The target is the NGG1p interacting factor NIF3 from Auritidibacter: MSYAVIVIYVPTENAEAVRDALAEAVGPIGEYYGASFTSQGTGRFTPLPGAAPAIGEVARAEEVAEDRIEMMAPIDKARAAVQAALAVHPYEQPAYHIIPVSTLEDFRE

The starting design is a 70-residue minibinder: NEEDAGLPEEEQIRRINMRVVAKNTPRIAKTAKSEEQAERLVRKMVRIMDLPEKLPMSLEEVEEYFAENQ

Folding the sequences together gives this model.
């Protein structure tokens, strides 16, 4: 079984909904449901000219309290899990990654 | 979900997607800044989950549809 770690960045107030959608799509792994890790930090971005003329100004960096959610998933469930997370996410194009990982079974002789 | 066990994979995914939409449509309706934002977010959710676009398009219609089809 191959695995990946799904990483999603989301404003902290929306993190529970995203975590729940991920867990729903991944389902249980062994005896646990929803096993994940979350760290908190600051998301930063600068709106481009198409955003709005007077938004804290087009060239001005925005800072948002965000959760970085990590959830391990079997590779064959990663697509559905990411789609569920993106569907409930408040942003149209949230930051995310799917990171293939090795487990001990990948190093067997 | 145990109810989904034993179904074909595509059907399991479809059921997951419908539950996600049903759970999150009321949440979006309650927390969105405006009706326009709520409708945009729900339409995005339905689009990304590859559900039929002919489902009710207004926020109220979407909520009624998924409340009845849980």
């Amino acid at each position: 079984m191959s695995y990946a770690v799904i990483v999603i960045y989301v404003p902290t107030e929306n993190a529970e909904a995203v975590r729940d959608a991920l867990a729903e799509a991944v389902g249980p792994i062994g005896e646990y449901y929803g096993a994940s890790f979350t760290s908190q930090g600051t998301g930063r971005f600068t709106p481009l000219p198409g955003a709005a003329p007077a938004i804290g100004e087009v060239a001005r960096a925005e800072e948002v309290a965000e959760d970085r959610i990590e959830m391990m998933a079997p590779i064959d469930k990663a697509r559905a899990a990411v789609q569920a997370a993106l569907a409930v996410h408040p942003y149209e194009q949230p930051a995310y990654h799917i990171i293939p990982v090795s487990t001990l079974e990948d190093f067997r002789e | 979900n145990e109810e989904d066990a034993g179904l074909p994979e595509e059907e399991q995914i479809r059921r997951i997607n419908m539950r996600v939409v049903a759970k999150n449509t009321p949440r979006i309706a309650k927390t969105a800044k405006s009706e326009e934002q709520a409708e945009r977010l729900v339409r995005k959710m339905v689009r990304i989950m590859d559900l039929p676009e002919k489902l009710p398009m207004s926020l109220e219609e979407v909520e009624e549809y998924f409340a009845e089809n849980q």

The site comprises two helical stretches of the target, Ala17 to Ala25 and Ala80 to Val88, and the loop from His89 to Glu92. It is rich in alanine, with acidic side chains at Asp20, Glu24 and Glu92. The binder's first helix touches both helical stretches, while its second meets the later stretch and the loop. All structures and binding effects are computed rather than measured, and may be mistaken. Each design is built on the best one so far, the incumbent, and compared with it.

The first design has isoleucine in place of Val20 and leucine in place of Met49. Val20, in the first helix, rests against target Glu24, and Met49, in the second, covers target Ala84 and Ala87. Given these edits, binding is expected to improve, and the design becomes the incumbent. Ile20 reaches target Ala84, Leu49 keeps target Ala87, and binder Lys23 gains a salt bridge to target Glu24. The extra carbon of isoleucine may suit the alanine surface, although neither edit is tested alone.

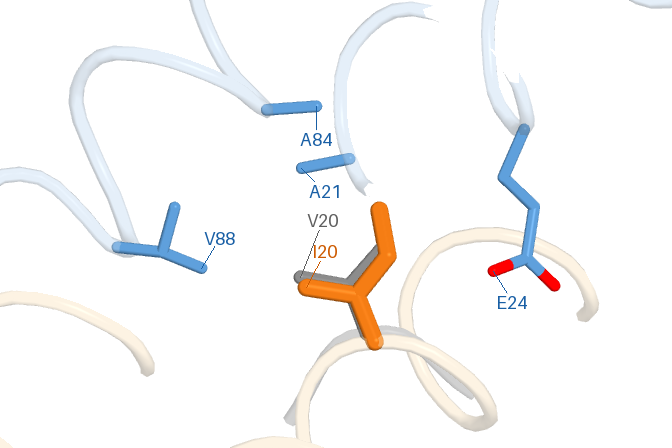
Isoleucine in place of Val20 near target Ala21, Glu24, Ala84 and Val88, with the old side chain gray, the new one orange and target residues blue. Each close-up shows one of several predicted models, with close polar atoms joined by dashes; the description keeps to bonds found in a majority of the models.

The next design puts tyrosine in place of Asn24, glutamate in place of Arg27 and serine in place of Lys44. Asn24 touches target Val88, Arg27 touches target Ala17, and Lys44 hydrogen-bonds to the target backbone at Leu86, His89 and Tyr91. This binder is predicted to be far looser than the incumbent and is set aside. It cannot be placed reliably on the target. Serine is probably too short for lysine's backbone bonds, but any of the edits could contribute.

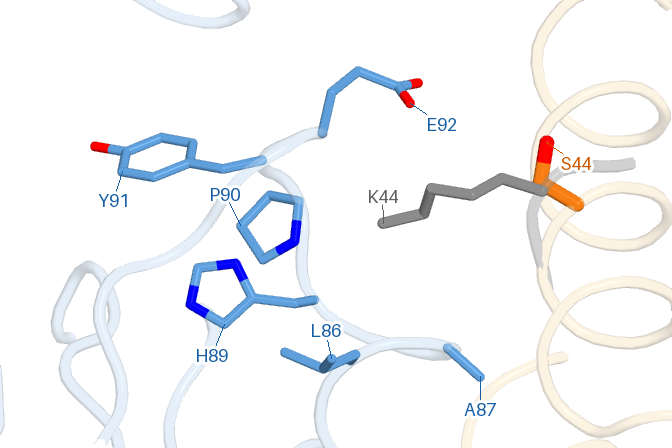
Serine in place of Lys44, laid onto the earlier pose beside target Leu86, His89 and Tyr91.

Aspartate in place of Glu9 and leucine in place of Ile13, in the first helix, accompany phenylalanine in place of Leu41, in the second. Glu9 grazes target Asp76, Ile13 has no lasting contact in the incumbent, and Leu41 brushes target His89 and Pro90. For this variant, modelled binding improves, and all three edits are carried forward. Leu13 meets target Ala80, Phe41 covers target Val88, His89 and Pro90, and Asp9 has no steady partner. The added nonpolar packing may outweigh contacts lost by binder Ile16, Ile20 and Arg27.

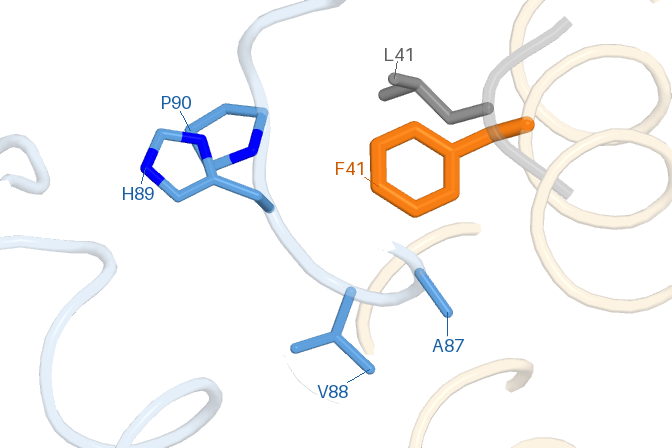
Phenylalanine in place of Leu41, with target Ala87, Val88, His89 and Pro90.

Leucine then returns in place of Phe41, along with leucine in place of Lys54. The ring lies across target Val88, His89 and Pro90, whereas Lys54 sits in a loop without steady target contact. Where these edits are made, predicted affinity climbs sharply, and both enter the incumbent. Leu41 retains only target Pro90, and Leu54 stays off the target. However, binder Arg27 regains target Ala17, and binder Lys44 and Ile48 engage target Leu86. The helices may seat better, though which edit is responsible remains open.

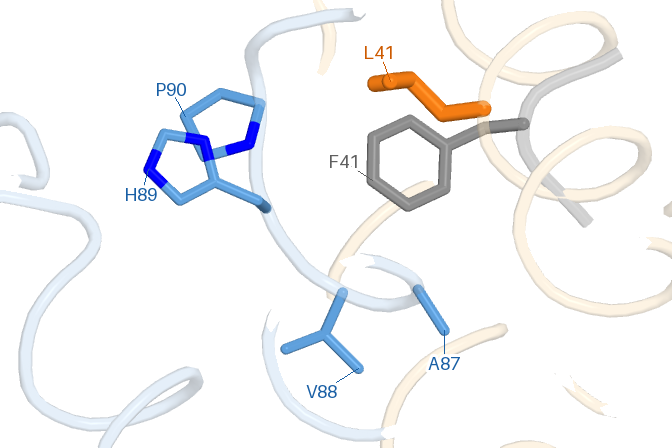
Leucine in place of Phe41, with target Ala87, Val88, His89 and Pro90.

Another design has serine in place of Asn1, lysine in place of Met57 and arginine in place of Glu63. These positions, at the amino terminus, in a loop and in the third helix, hold no steady contact with the target. Given these edits, expected binding is essentially unaltered, and the incumbent stands. The new side chains also stay clear of the interface, which probably explains the tolerance.

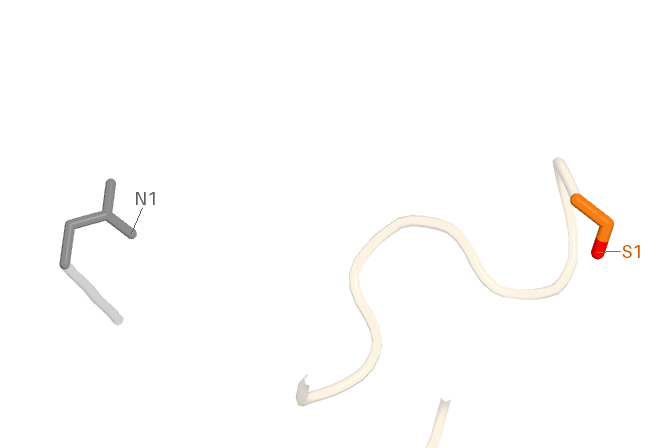
Serine in place of Asn1, with the old binder laid onto the new pose and no target residue nearby.

Histidine in place of Arg19 is combined with tryptophan in place of both Leu41 and Met45. Arg19 forms a salt bridge with target Glu24, Leu41 touches target Pro90, and Met45 touches target Ala87. The binder is predicted to be looser than the incumbent and is not kept. His19 hydrogen-bonds to target Glu24, Trp41 spans target Val88 to Pro90, and Trp45 bonds to the backbone of target Ala87. The pose shifts, and binder Ile48 leaves target Gln83 and Leu86. The bulky rings may displace the helix, adding to the loss of the salt bridge.

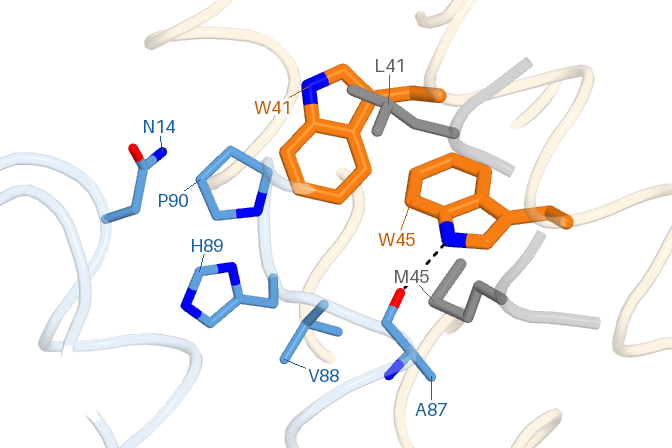
Tryptophan in place of Leu41 and Met45, with target Asn14 and Ala87 to Pro90.

The following design has tryptophan in place of Arg27, which leans on target Ala17, and leucine in place of Lys33, a loop residue with no stable target partner. For this variant, computed binding deteriorates greatly, and the incumbent remains. Neither new residue holds the target, and binder Leu41 loses target Pro90. A rigid ring may be unable to lie where the flexible arginine does, though an effect of the loop edit cannot be excluded.

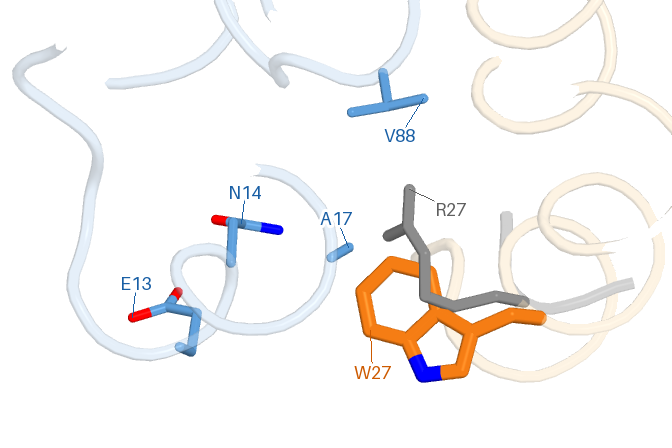
Tryptophan in place of Arg27, with target Glu13, Asn14, Ala17 and Val88.

Glycine in place of Asp4, serine in place of Pro8 and isoleucine in place of Val42 alter the opening loop, first helix and second helix, respectively. None of the original residues consistently touches the target. Where these edits are made, predicted affinity falls steeply, and they are dropped. No dependable pose emerges, and the contacts do not explain the result. An effect on the binder's own fold is possible.

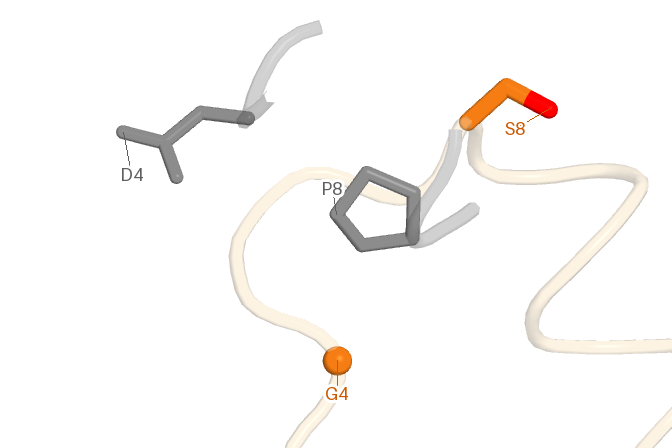
Serine in place of Pro8 and glycine in place of Asp4, laid onto the earlier pose with no target residue nearby.

Histidine in place of Asn24 is paired with phenylalanine in place of Leu49. Asn24 sits against target Val88, and Leu49 against target Ala87. Given this pair, expected binding is greatly diminished, and the incumbent is retained. The binder's position on the target becomes uncertain. Histidine and tyrosine at position 24 both accompany this result, suggesting little room for a ring, although neither is tested alone and Phe49 may also crowd the interface.

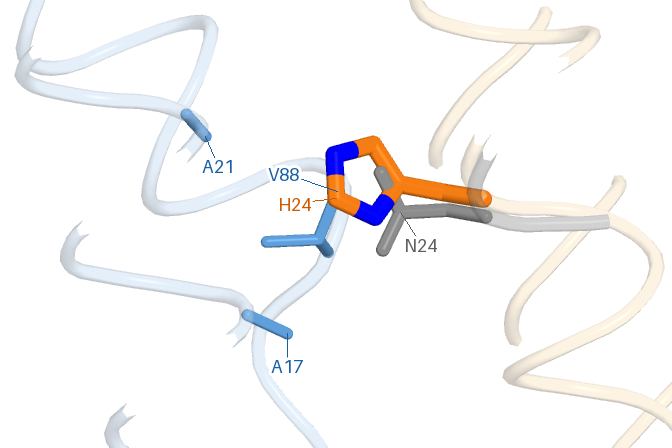
Histidine in place of Asn24, with target Ala17, Ala21 and Val88.

Within the first helix, a design places lysine in place of Ile16, valine in place of Ile20 and aspartate in place of Arg27. Ile16 contacts target Glu24, Ile20 skims target Ala21, Glu24, Ala84 and Val88, and Arg27 contacts target Ala17. The binder is modelled as far looser than the incumbent and is discarded. The new residues make glancing contact at most. The pose moves, and binder Arg19 and Lys23 lose their salt bridges to target Glu24. A new bridge from binder Arg40 to target Glu92 apparently cannot offset the disruption of the first helix's contacts.

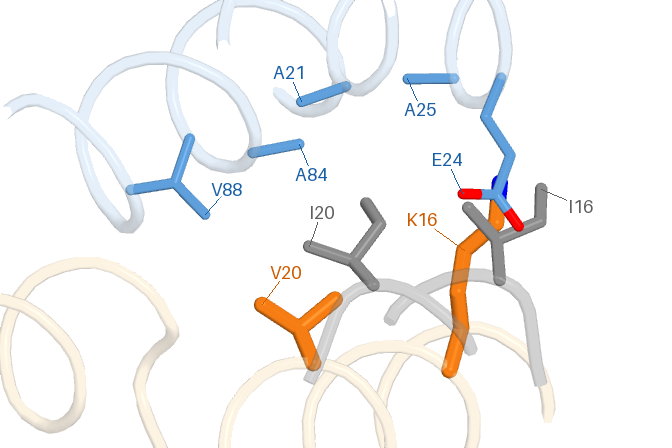
Valine in place of Ile20 and lysine in place of Ile16, with target Ala21, Glu24, Ala25, Ala84 and Val88.

Valine in place of Ile20 recurs with arginine in place of Lys44. Ile20 lightly touches both target helices, and Lys44 bonds to the target backbone at Leu86, His89 and Tyr91. For this variant, predicted binding deteriorates, leaving the incumbent unchanged. Arg44 keeps those bonds and adds a salt bridge to target Glu92, while Val20 meets target Glu24. Binder Leu41 and Ile48, however, lose target Pro90 and Leu86, respectively. That packing may matter more than the added charge pair.

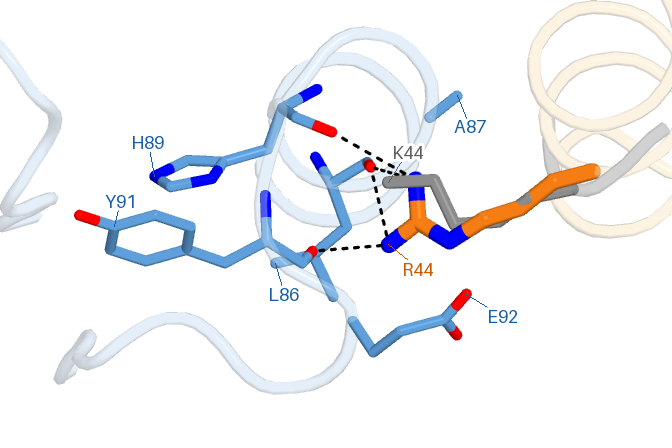
Arginine in place of Lys44, with target Leu86, His89, Tyr91 and Glu92.

Next come tryptophan in place of Arg19, the salt-bridge partner of target Glu24, and serine in place of Leu41, which rests on target Pro90. Where these edits are made, computed affinity drops, and neither is adopted. Trp19 lies against target Glu24 but offers no charge, and Ser41 makes no lasting contact. Losing both charge pairing and nonpolar cover probably outweighs a new salt bridge from binder Lys23 to target Asp20.

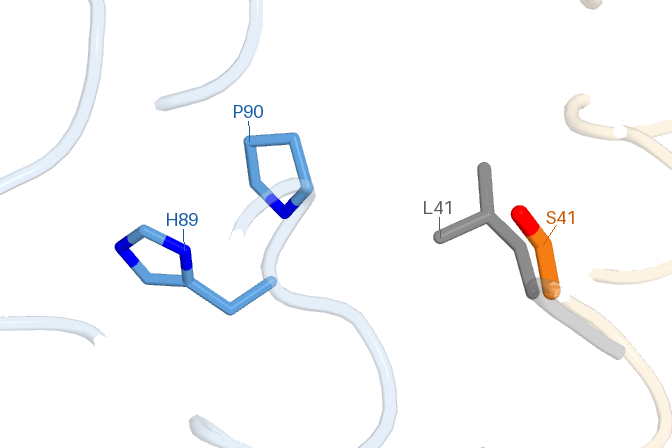
Serine in place of Leu41, with target His89 and Pro90.

Asparagine in place of Arg19 accompanies phenylalanine in place of Ile48. Arg19 pairs with target Glu24, and Ile48 nestles among target Gln83, Leu86 and Ala87. Given these edits, expected binding is diminished, and the incumbent holds. Asn19 makes a neutral hydrogen bond to target Glu24, and Phe48 keeps target Leu86 and Ala87 but misses Gln83. Either the missing charge or a poorer fit of the flat ring could account for the decline.

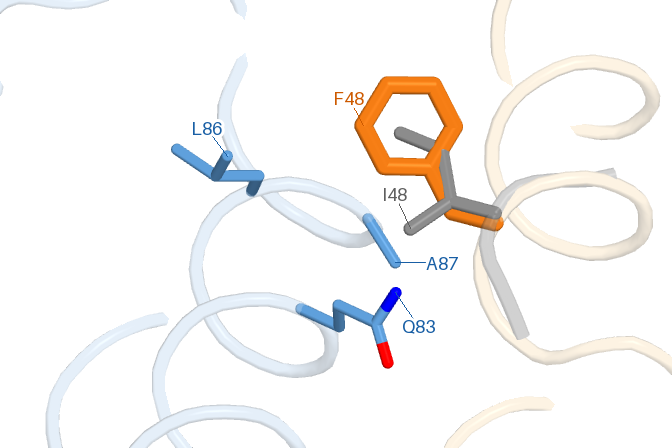
Phenylalanine in place of Ile48, with target Gln83, Leu86 and Ala87.

A further design has alanine in place of Arg19 and methionine in place of Ile20, changing the partner of target Glu24 and its neighbour, which skims both target helices. It is predicted to be far looser than the incumbent and is set aside. Met20 reaches target Ala84, but Ala19 has no steady contact, and binder Ile16 also leaves target Glu24. Reduced engagement of that glutamate is a plausible cause.

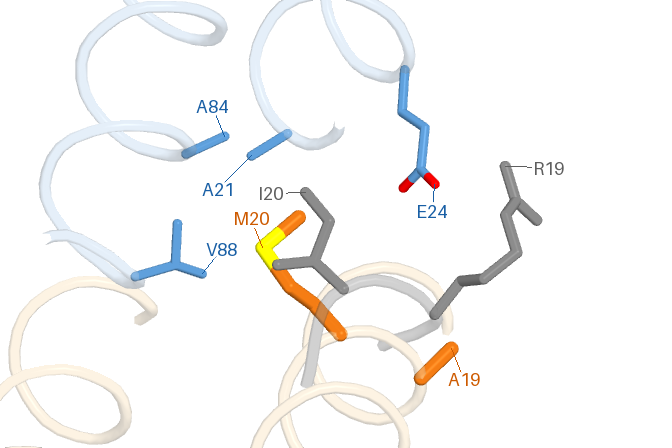
Methionine in place of Ile20 and alanine in place of Arg19, with target Ala21, Glu24, Ala84 and Val88.

Alanine in place of Arg19 is also tested with glutamine in place of Ile48. The arginine bridges to target Glu24, and the isoleucine contacts target Gln83, Leu86 and Ala87. For this variant, modelled binding deteriorates severely, and the incumbent stays. Ala19 only grazes target Glu24, while Gln48 retains just target Ala87, adding a hydrogen bond to its backbone. That bond and a new salt bridge from binder Arg40 to target Glu92 appear to be poor substitutes for the original charge pair and nonpolar packing.

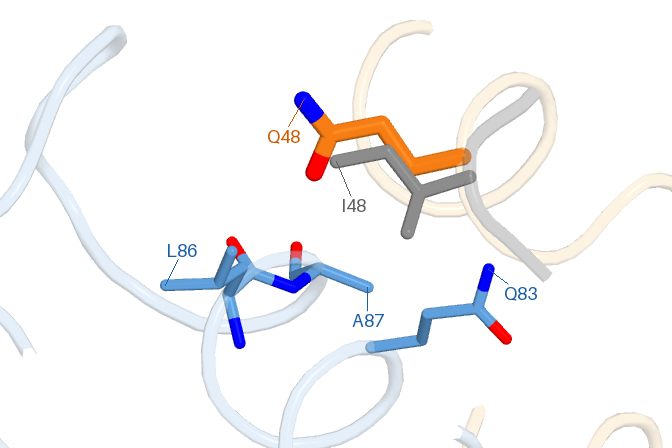
Glutamine in place of Ile48, with target Gln83, Leu86 and Ala87.

Serine in place of Pro8 and glutamate in place of Asp9 alter the start of the first helix, where neither residue has a steady target contact. Where these edits are made, predicted affinity is roughly preserved, and the incumbent is kept. Both new residues remain off the interface, and binder Lys23 loses its bridge to target Glu24 without evident cost. The tolerance of Ser8 here points to Gly4 or Ile42 as the likelier cause of the earlier loss.

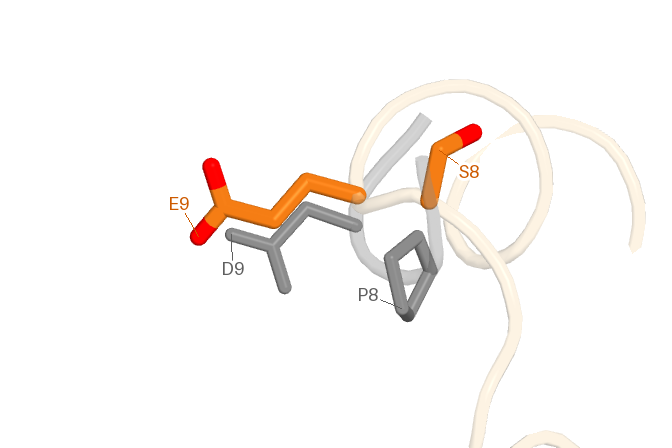
Serine in place of Pro8 and glutamate in place of Asp9, with no target residue nearby.

The best design overall is the fourth, which differs from the start by Asp9, Leu13, Ile20, Leu49 and Leu54 and is predicted to bind far better, with a confidently modelled interface: NEEDAGLPDEEQLRRINMRIVAKNTPRIAKTAKSEEQAERLVRKMVRILDLPELLPMSLEEVEEYFAENQ

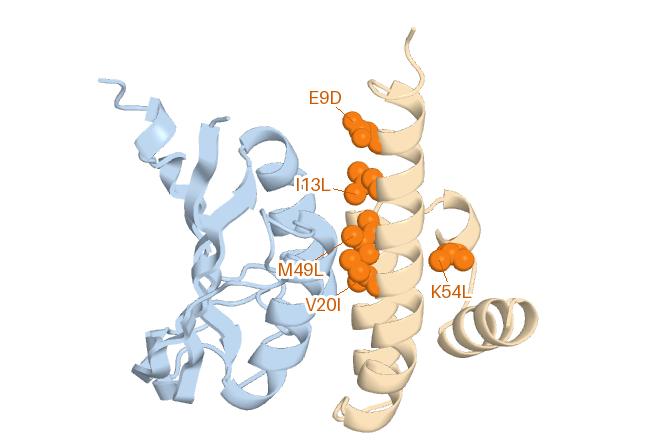
The whole final complex, with the target pale blue, the binder pale orange and side chains that differ from the start as orange spheres.

The predictions favor a binder that lays mostly aliphatic side chains over the target's alanine-rich helices and anchors them with long, positively charged residues. Because edits come in groups, individual preferences are inferred. In the first helix, Arg19 pairs with target Glu24, supported by Ile16 and a seemingly more dispensable bridge from Lys23. Leu13 covers target Ala80, Ile20 lies lightly between the target helices, compact Asn24 meets target Val88, and flexible Arg27 meets target Ala17. In the second helix, Lys44 bonds to the target backbone at Leu86, His89 and Tyr91, and Leu41 covers target Pro90. Met45, Ile48 and Leu49 surround target Ala87, with Ile48 also reaching target Gln83 and Leu86.

The predictions disfavor designs that replace binder Arg19, Arg27 or Lys44, put rings at positions 24, 45, 48 or 49, or put polar side chains at 16, 41 or 48. Position 41 accommodates phenylalanine, whereas tryptophan appears only in a design predicted to bind less well. An added salt bridge to target Glu92 does not make up for losing the established packing or the pairing with target Glu24.